User: Which surface of this archaeal acylphosphatase does the antibody cover?

Target sequence: MILCKLIASGRVQGVNYRWFVRRQAVALGIRGYVKNLPDGTVEIVAEAESAEVMQKFKAAIARKAKDWGPLSASGGKGPLSVGQKVGPQVETLQTVHEAENKAPAYSSFEIAR

Starting heavy and light variable domains: VH: QVQLVQSGAEVKKPGSSVKVSCKASGGNFRDYRISWVRQAPGQGLEWMGWITIYFDTANYAQKFQGRVIITADESSNTAYMELNSLKSEDTAVYYCAKDLELFGSYSEDDDAGPIDIWGQGTMVTVSS VL: DIVLTQTPLSLPVSLGDQASISCRSSQSLLLSNGYSLLHWYLQKPGQSPKLLIYKASNRASGVPDRFSGSGSGTDFTLKISRVEAEDLGVYFCSQNYEQPKITFGAGTKLELK

Modelled complex:
């Protein structure tokens, strides 16, 4: 298992970014949590089976809303609600810590408070 | 409306391999996560693994690690499950199912949902 | 691993009866947002499973209101207020809280007396 602590900076609070991060984590089978910090940044702790999966996750959560293609055939937009013009915009995604774990520390991926 | 259509029934000898296809229509295939679930005669449902198409990334149940390969081809909107070194205990109906869409509204009420669309199933019989 | 235990395994009924099926999880399935990631399926003979209830209590599209789900955390119940012939079959509970896996209960066969 690869464990990373990441800090996302930019327009990342109040724009559904934590829910977007959870969706990407669940899609990739990643464990951990995402949490708003008092300084306006977002803390992400991610536990992945491999470095390859971790890199896919980092790339996915560093994307700006406009970098996504059209939503599914059901007609929704990316991480934005219908009509919303202000979405997540990650200016930096910093890896603060990275380590290997022998045993999983988490069982799910949650939005922490 | 999303539909998943699977390849036809197969009869296999022990020690051989089987590759079941799952063709998706109605929706954006690259946004899907496709699970494979099997059911032996008279038994319950057993999750085998999934593939997240957008990332071309598979996860496998520990029981099947090393014997199962799950892949997808975006050009044909088709997912595949290959099970190697077949035994009589692998006789089952094999289902594909859509269990997540990567993109859509992201909120407390629109969190990732469960398996909601199933293929019709593919009977695989392993007999000598 | 999370284990789902269903009771009863067989439930004989007469048409028009109320039916109640239990699913117990070995670990909490409760997210911090208050949802429990426990789902219910019906499988009729020779058919694929069909989703009935998701996140413990939400009916899937097209599911009659005689089906209801309740519970949170570890203990969940599916109720059918008035059993009809099309309701006969095997009911499974399932969880997708644990990453990266999906677990099913052993099933409850709803059958005529």
């Amino acid at each position: 298992m690869i464990l990373c602590k990441l800090i996302a900076s930019g327009r990342v609070q109040g724009v559904n970014y934590r829910w977007f991060v959870r969706r990407q984590a669940v899609a990739l089978g990643i464990r951990g949590y995402v949490k708003n910090l008092p300084d306006g940044t977002v803390e992400i702790v991610a536990e992945a089976e491999s470095a390859e999966v971790m890199q896919k996750f980092k790339a996915a959560i560093a994307r700006k809303a406009k970098d996504w293609g059209p939503l599914s055939a059901s007609g929704g937009k990316g991480p934005l609600s219908v009509g919303q013009k202000v979405g997540p915009q990650v200016e930096t995604l910093q890896t603060v810590h990275e380590a290997e774990n022998k045993a999983p520390a988490y069982s799910s991926f949650e939005i922490a408070r | 409306q999303v539909q998943l259509v699977q390849s036809g029934a197969e009869v296999k000898k022990p020690g051989s391999s089987v590759k079941v296809s799952c063709k998706a229509s109605g929706g954006n295939f690259r946004d899907y996560r496709i699970s494979w679930v099997r059911q032996a005669p008279g038994q319950g449902l057993e999750w085998m693994g999934w593939i997240t198409i957008y990332f071309d990334t598979a996860n496998y149940a520990q029981k099947f690690q090393g014997r199962v390969i799950i892949t997808a081809d975006e050009s044909s909107n088709t997912a595949y499950m290959e099970l190697n070194s077949l035994k009589s205990e692998d006789t089952a109906v094999y289902y594909c199912a859509k269990d997540l869409e990567l993109f859509g509204s992201y909120s407390e009420d629109d969190d990732a949902g469960p398996i909601d669309i199933w293929g019709q199933g593919t009977m695989v019989t392993v007999s000598s | 691993d999370i284990v789902l235990t269903q009771t009863p395994l067989s439930l004989p009924v007469s048409l028009g009866d109320q039916a109640s099926i239990s699913c117990r999880s070995s670990q909490s399935l409760l997210l911090s947002n208050g949802y429990s990631l426990l789902h219910w399926y019906l499988q009729k003979p020779g058919q694929s499973p069909k989703l009935l209830i998701y996140k413990a209590s939400n009916r899937a599209s097209g599911v009659p209101d005689r089906f209801s789900g309740s519970g949170s955390g570890t203990d969940f119940t599916l109720k059918i207020s008035r059993v009809e012939a099309e309701d006969l079959g095997v009911y499974f509970c399932s969880q997708n809280y644990e990453q990266p896996k999906i677990t099913f209960g052993a099933g409850t066969k709803l059958e005529l007396k």

Reply: It covers the target helix carrying Arg22, Arg23, Val26 and Ala27, a neighbouring helix around Lys56, and the stretch from Ser107 to Ile111. Numbering runs sequentially along each chain, with no antibody scheme. All structures here are computer models, and the effects on binding are predicted by scoring them, with nothing measured.

User: What does heavy N28I do?

Reply: It brings a large predicted loss against the start. Heavy Asn28, in CDR-H1, has no steady target contact, yet with isoleucine the complex cannot be modelled confidently. The contacts don't explain this, and the start remains the running best.

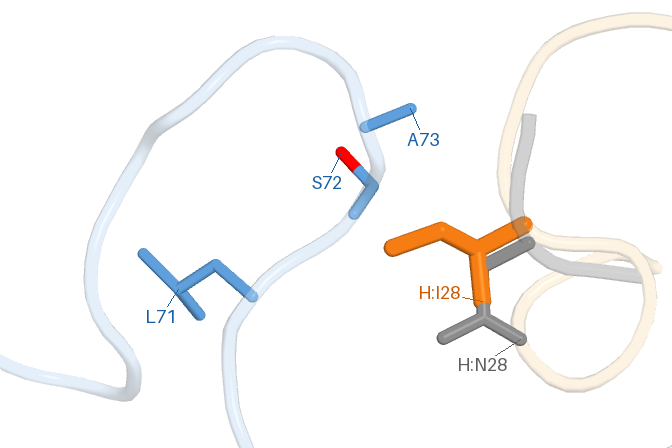
Heavy N28I is laid onto the earlier pose near target Leu71, Ser72 and Ala73, with the old side chain gray, the new one orange and target residues blue. Each close-up shows one of several predicted models, with close polar atoms joined by dashes; the text follows the consensus of the predictions, so the two can differ.

User: How about heavy F103Y?

Reply: This variant is superior by the score and becomes the running best. In CDR-H3, heavy Phe103 only grazes target Arg23, Arg63 and Leu71. Tyrosine packs against target Phe20 and hydrogen bonds to Arg63, so its added hydroxyl plausibly anchors a loose ring. Nearby, heavy Ala112 gains contact with target Val26, while heavy Leu100 loses Arg23 and Val26, and heavy Tyr106 loses Trp19.

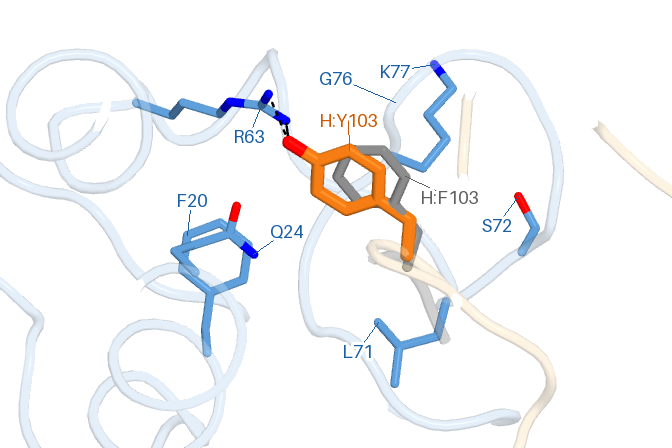
Heavy F103Y is shown with target residues including Phe20, Gln24 and Arg63.

User: And light L37P?

Reply: The predicted effect is strongly negative, so the swap is dropped. Light Leu37, in CDR-L1, just brushes target Arg22, and the proline variant yields no reliable pose. Proline restricts the backbone and lacks an amide hydrogen, so it may distort the loop.

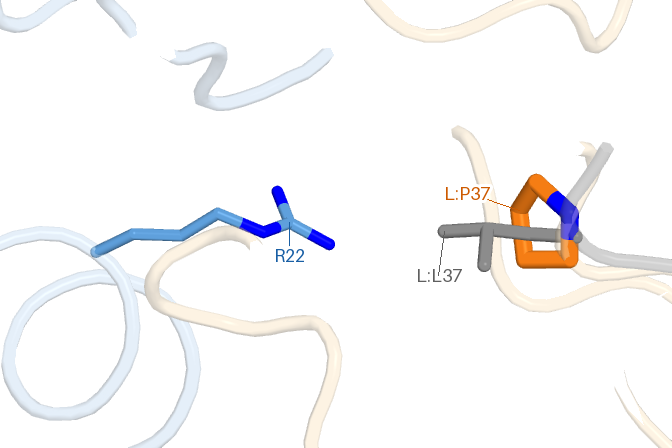
Light L37P is laid onto the earlier pose beside target Arg22.

User: What about heavy T57V, heavy L100F and light Q99L together?

Reply: They give a predicted gain, and all three enter the running best. Heavy Val57, in CDR-H2, gives up threonine's hydrogen bond to target Lys56 but packs against Leu28, Val53 and Lys56. Heavy Phe100, in CDR-H3, covers target Arg23, Val26 and Ala27, where leucine reached only Ala27. Light Leu99, in CDR-L3, keeps glutamine's packing on target Val26 and Ser108 and its backbone bonds to Arg31 and Ser107, and adds Gly29.

Heavy Ala112 loses target Val26, and light Tyr97 loses its bond to target Glu110. Broader nonpolar coverage probably outweighs this, though no single swap can take the credit.

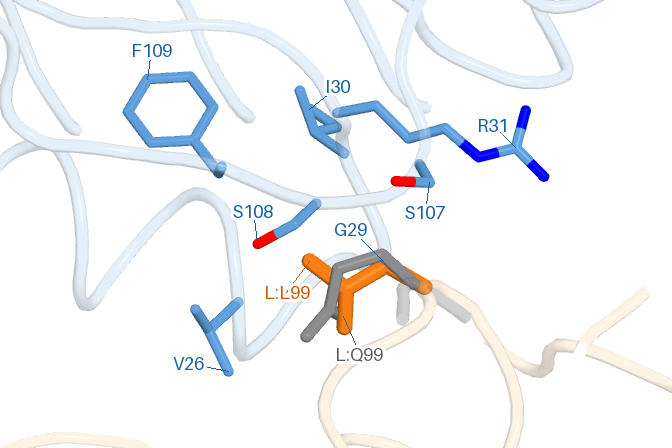
Light Q99L is shown with target residues including Val26, Gly29, Arg31 and Ser108.

User: Does light N58S matter?

Reply: The score is essentially level, and the running best stands. Neither asparagine nor serine at this CDR-L2 position touches the target steadily. Heavy Tyr106 picks up target Arg23 and light Tyr97 regains Glu110, without a net benefit.

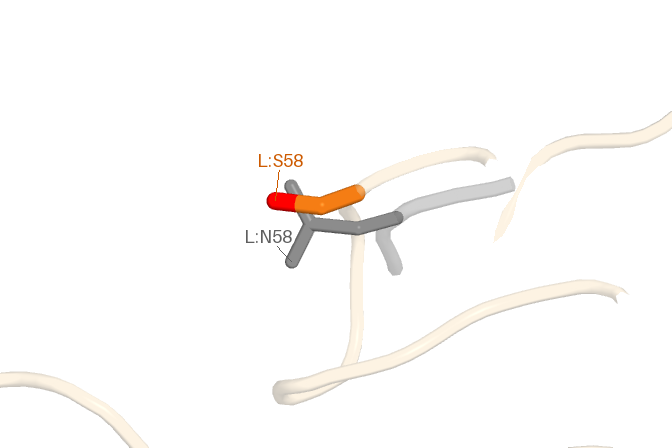
Light N58S is shown with no target residue close enough to draw.

User: What happens with heavy R33L, heavy T52Q and light L99I?

Reply: The variant is far inferior by the score and is set aside. In the running best, heavy Arg33 in CDR-H1 and heavy Thr52 in CDR-H2 hydrogen bond to the backbone of target Val26 and Ala27, respectively, while light Leu99 packs alongside. The variant has no trustworthy pose. Leucine cannot make arginine's bond, glutamine is longer than threonine, and isoleucine branches closer to the backbone than leucine, so any of them could be responsible.

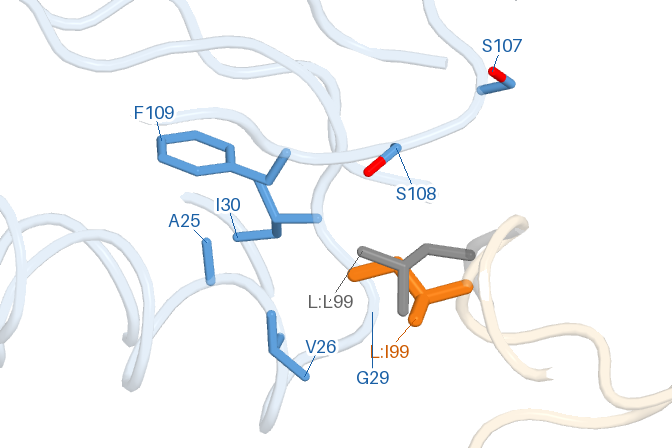
Light L99I is laid onto the earlier pose near target Val26, Gly29 and Ser108.

User: What does light P100L give?

Reply: Its predicted effect is neutral, so proline stays. Light Pro100, in CDR-L3, rests on target Gly29, and leucine extends to Arg31 and Glu49 too. Light Leu99 also gains packing on target Arg31 and Phe109, and heavy Phe55 on target Ala27. More contact need not help, perhaps because leucine's new neighbours are charged.

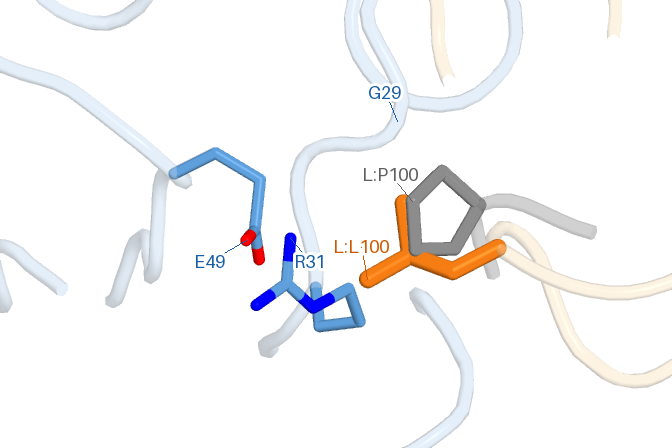
Light P100L is shown with target Gly29, Arg31 and Glu49.

User: And heavy P114R?

Reply: The predicted effect is positive, making this the running best. Neither residue at this CDR-H3 position has a steady target contact. Elsewhere, the backbone of heavy Asp111 gains a hydrogen bond to target Arg22, and light Tyr97 recovers its bond to Glu110. Replacing proline may let the loop settle differently, but that is an inference.

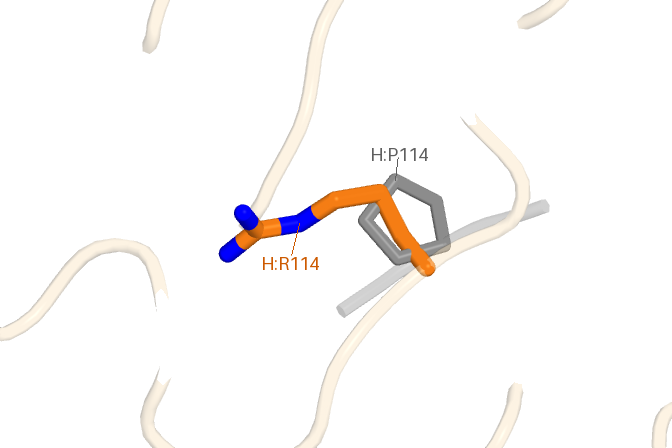
Heavy P114R is shown with no target residue near enough to draw.

User: How does heavy D111E fare?

Reply: It is neither a predicted gain nor a loss, and aspartate stays. Glutamate at this CDR-H3 position keeps the charge and the backbone bond to target Arg22, and adds packing against it. The extra length seems to offer little.

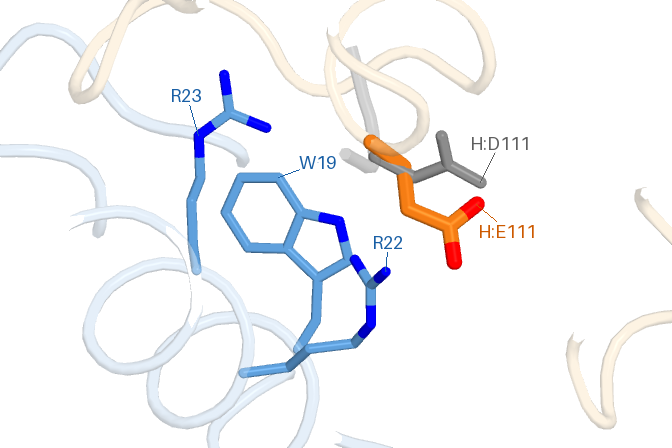
Heavy D111E is shown with target Trp19, Arg22 and Arg23.

User: What about heavy R33I, Y106E and A112E?

Reply: Together they cause a large predicted loss and are discarded. Heavy Ile33 packs on target Ala27 but lacks arginine's bond to Val26. In CDR-H3, heavy Glu106 loses tyrosine's packing on target Arg23 and Ser81. Heavy Glu112 forms a salt bridge with target Arg22, which alanine hardly reached. Heavy Asp111 loses its bond to Arg22, and light Leu99 leaves target Gly29. The salt bridge apparently cannot compensate, though the blame cannot be divided.

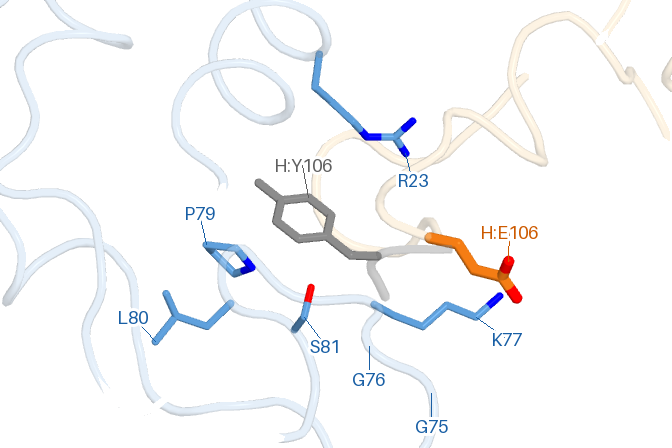
Heavy Y106E is shown with target residues including Arg23, Lys77 and Ser81.

User: And heavy R33M alone?

Reply: It is inferior by the score, so arginine stays. Methionine packs on target Ala27, but the bond to the Val26 backbone disappears. Heavy Val57 also loses target Val53, heavy Asp111 its Arg22 bond, and light Leu99 its Gly29 contact. All three nonpolar replacements at heavy 33 occur in losing variants, and this isolated one suggests that arginine's bond helps seat the antibody.

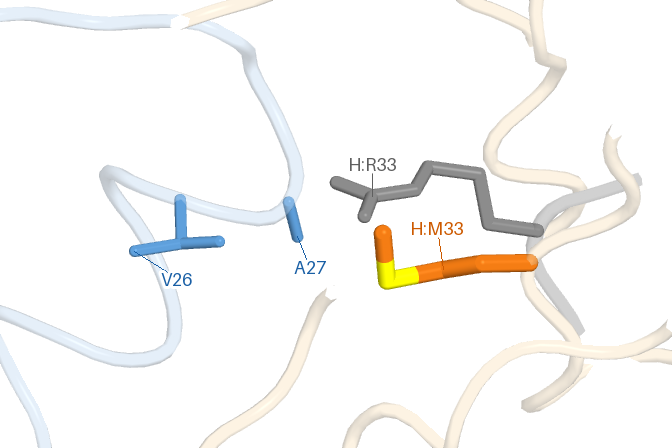
Heavy R33M is shown with target Val26 and Ala27.

User: What does heavy S105L change?

Reply: The score hardly moves, and the swap is not kept. Heavy Ser105, in CDR-H3, skims target Lys77, whereas leucine packs against Ala73. That small contact on a target loop appears to add little.

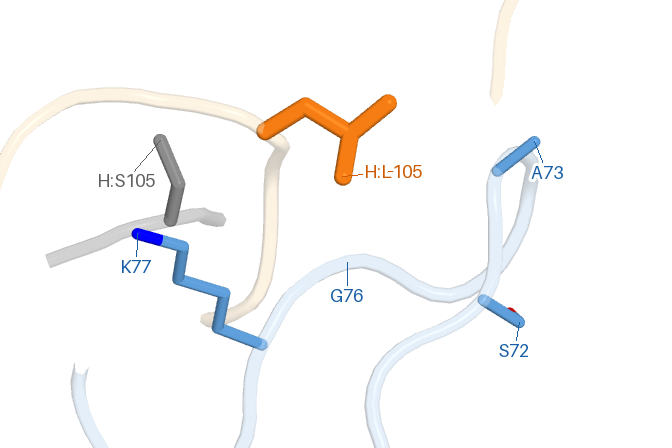
Heavy S105L is shown with target Ser72, Ala73, Gly76 and Lys77.

User: How about heavy D111N?

Reply: The predicted effect is negligible, leaving the running best unchanged. Asparagine removes the charge, loses the backbone bond to target Arg22 and only grazes Arg23. With glutamate also level, neither the charge nor that bond looks essential.

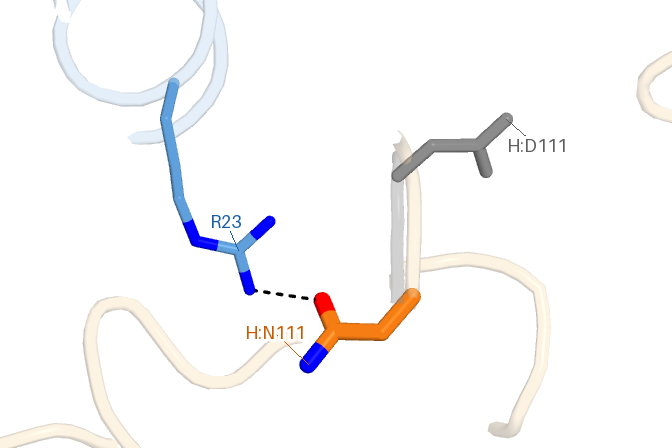
Heavy D111N is shown near target Arg23, with the old binder laid onto the new pose.

User: What about heavy N59D, heavy D110Y and light Y97I?

Reply: The predicted effect is sharply negative, and none is kept. Heavy Asp59, in CDR-H2, loses asparagine's faint contact with target Leu28, Gly29 and Glu49. Heavy Tyr110, in CDR-H3, packs on target Trp19 and Arg22 but lacks aspartate's backbone bond to Arg23. Light Ile97, in CDR-L3, loses tyrosine's bonds to target Ser108 and Glu110.

The pose shifts, adding packing on target Arg23, Val26 and Ala27 while breaking heavy Arg33's bond and some packing on target Val53 and Lys56. Lost polar anchors are a plausible cause, but no swap is isolated.

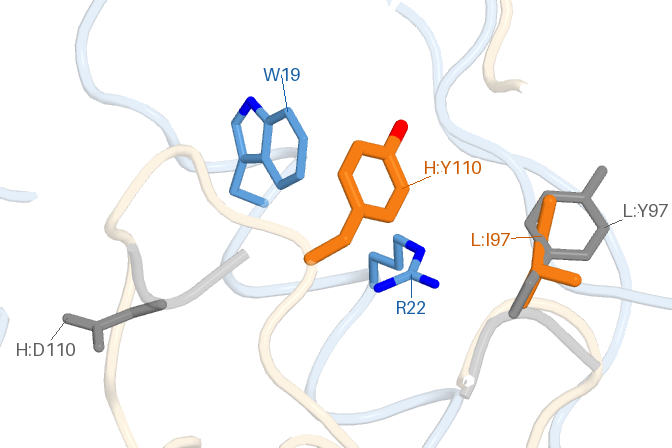
Heavy D110Y and light Y97I are shown with target Trp19 and Arg22, with the old binder laid onto the new pose.

User: Which design is best overall?

Reply: It carries heavy T57V, L100F, F103Y and P114R with light Q99L. It is far superior to the start by the score, and its interface is modelled confidently.

Final sequences: VH: QVQLVQSGAEVKKPGSSVKVSCKASGGNFRDYRISWVRQAPGQGLEWMGWITIYFDVANYAQKFQGRVIITADESSNTAYMELNSLKSEDTAVYYCAKDFELYGSYSEDDDAGRIDIWGQGTMVTVSS VL: DIVLTQTPLSLPVSLGDQASISCRSSQSLLLSNGYSLLHWYLQKPGQSPKLLIYKASNRASGVPDRFSGSGSGTDFTLKISRVEAEDLGVYFCSQNYELPKITFGAGTKLELK

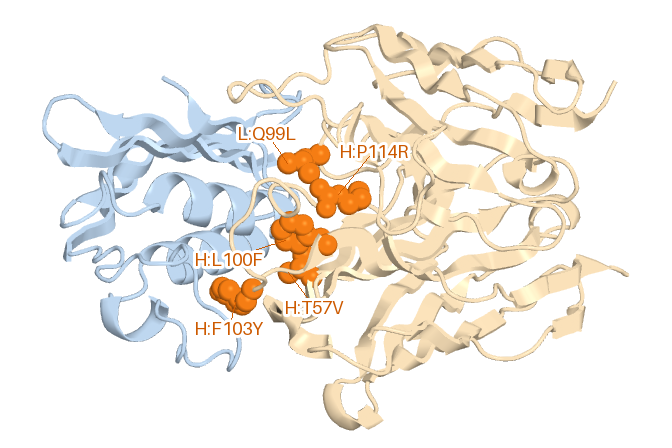
The final complex shows the target in pale blue, the binder in pale orange and the side chains that differ from the start as orange spheres.

User: What does this target want from a binder?

Reply: The predictions favor nonpolar packing held in place by hydrogen bonds. Heavy Phe55, Val57 and Phe100 and light Leu99 cover target Val26 to Gly29 and the helix around Lys56. Heavy Arg33 and Thr52 bond to the target backbone, heavy Tyr103 to target Arg63, and light Tyr97 to target Ser108 and Glu110, while CDR-H3 backbone groups and heavy Tyr106 hold target Arg23. Arginine is favored over proline at heavy 114, apparently indirectly.

The predictions disfavor nonpolar residues at heavy 33, isoleucine at heavy 28 and proline at light 37. Replacing heavy Tyr106 or light Tyr97 looks risky, though the evidence comes only from combined swaps. Extra bulk at light 100, heavy 105 or heavy 111 brings no predicted gain.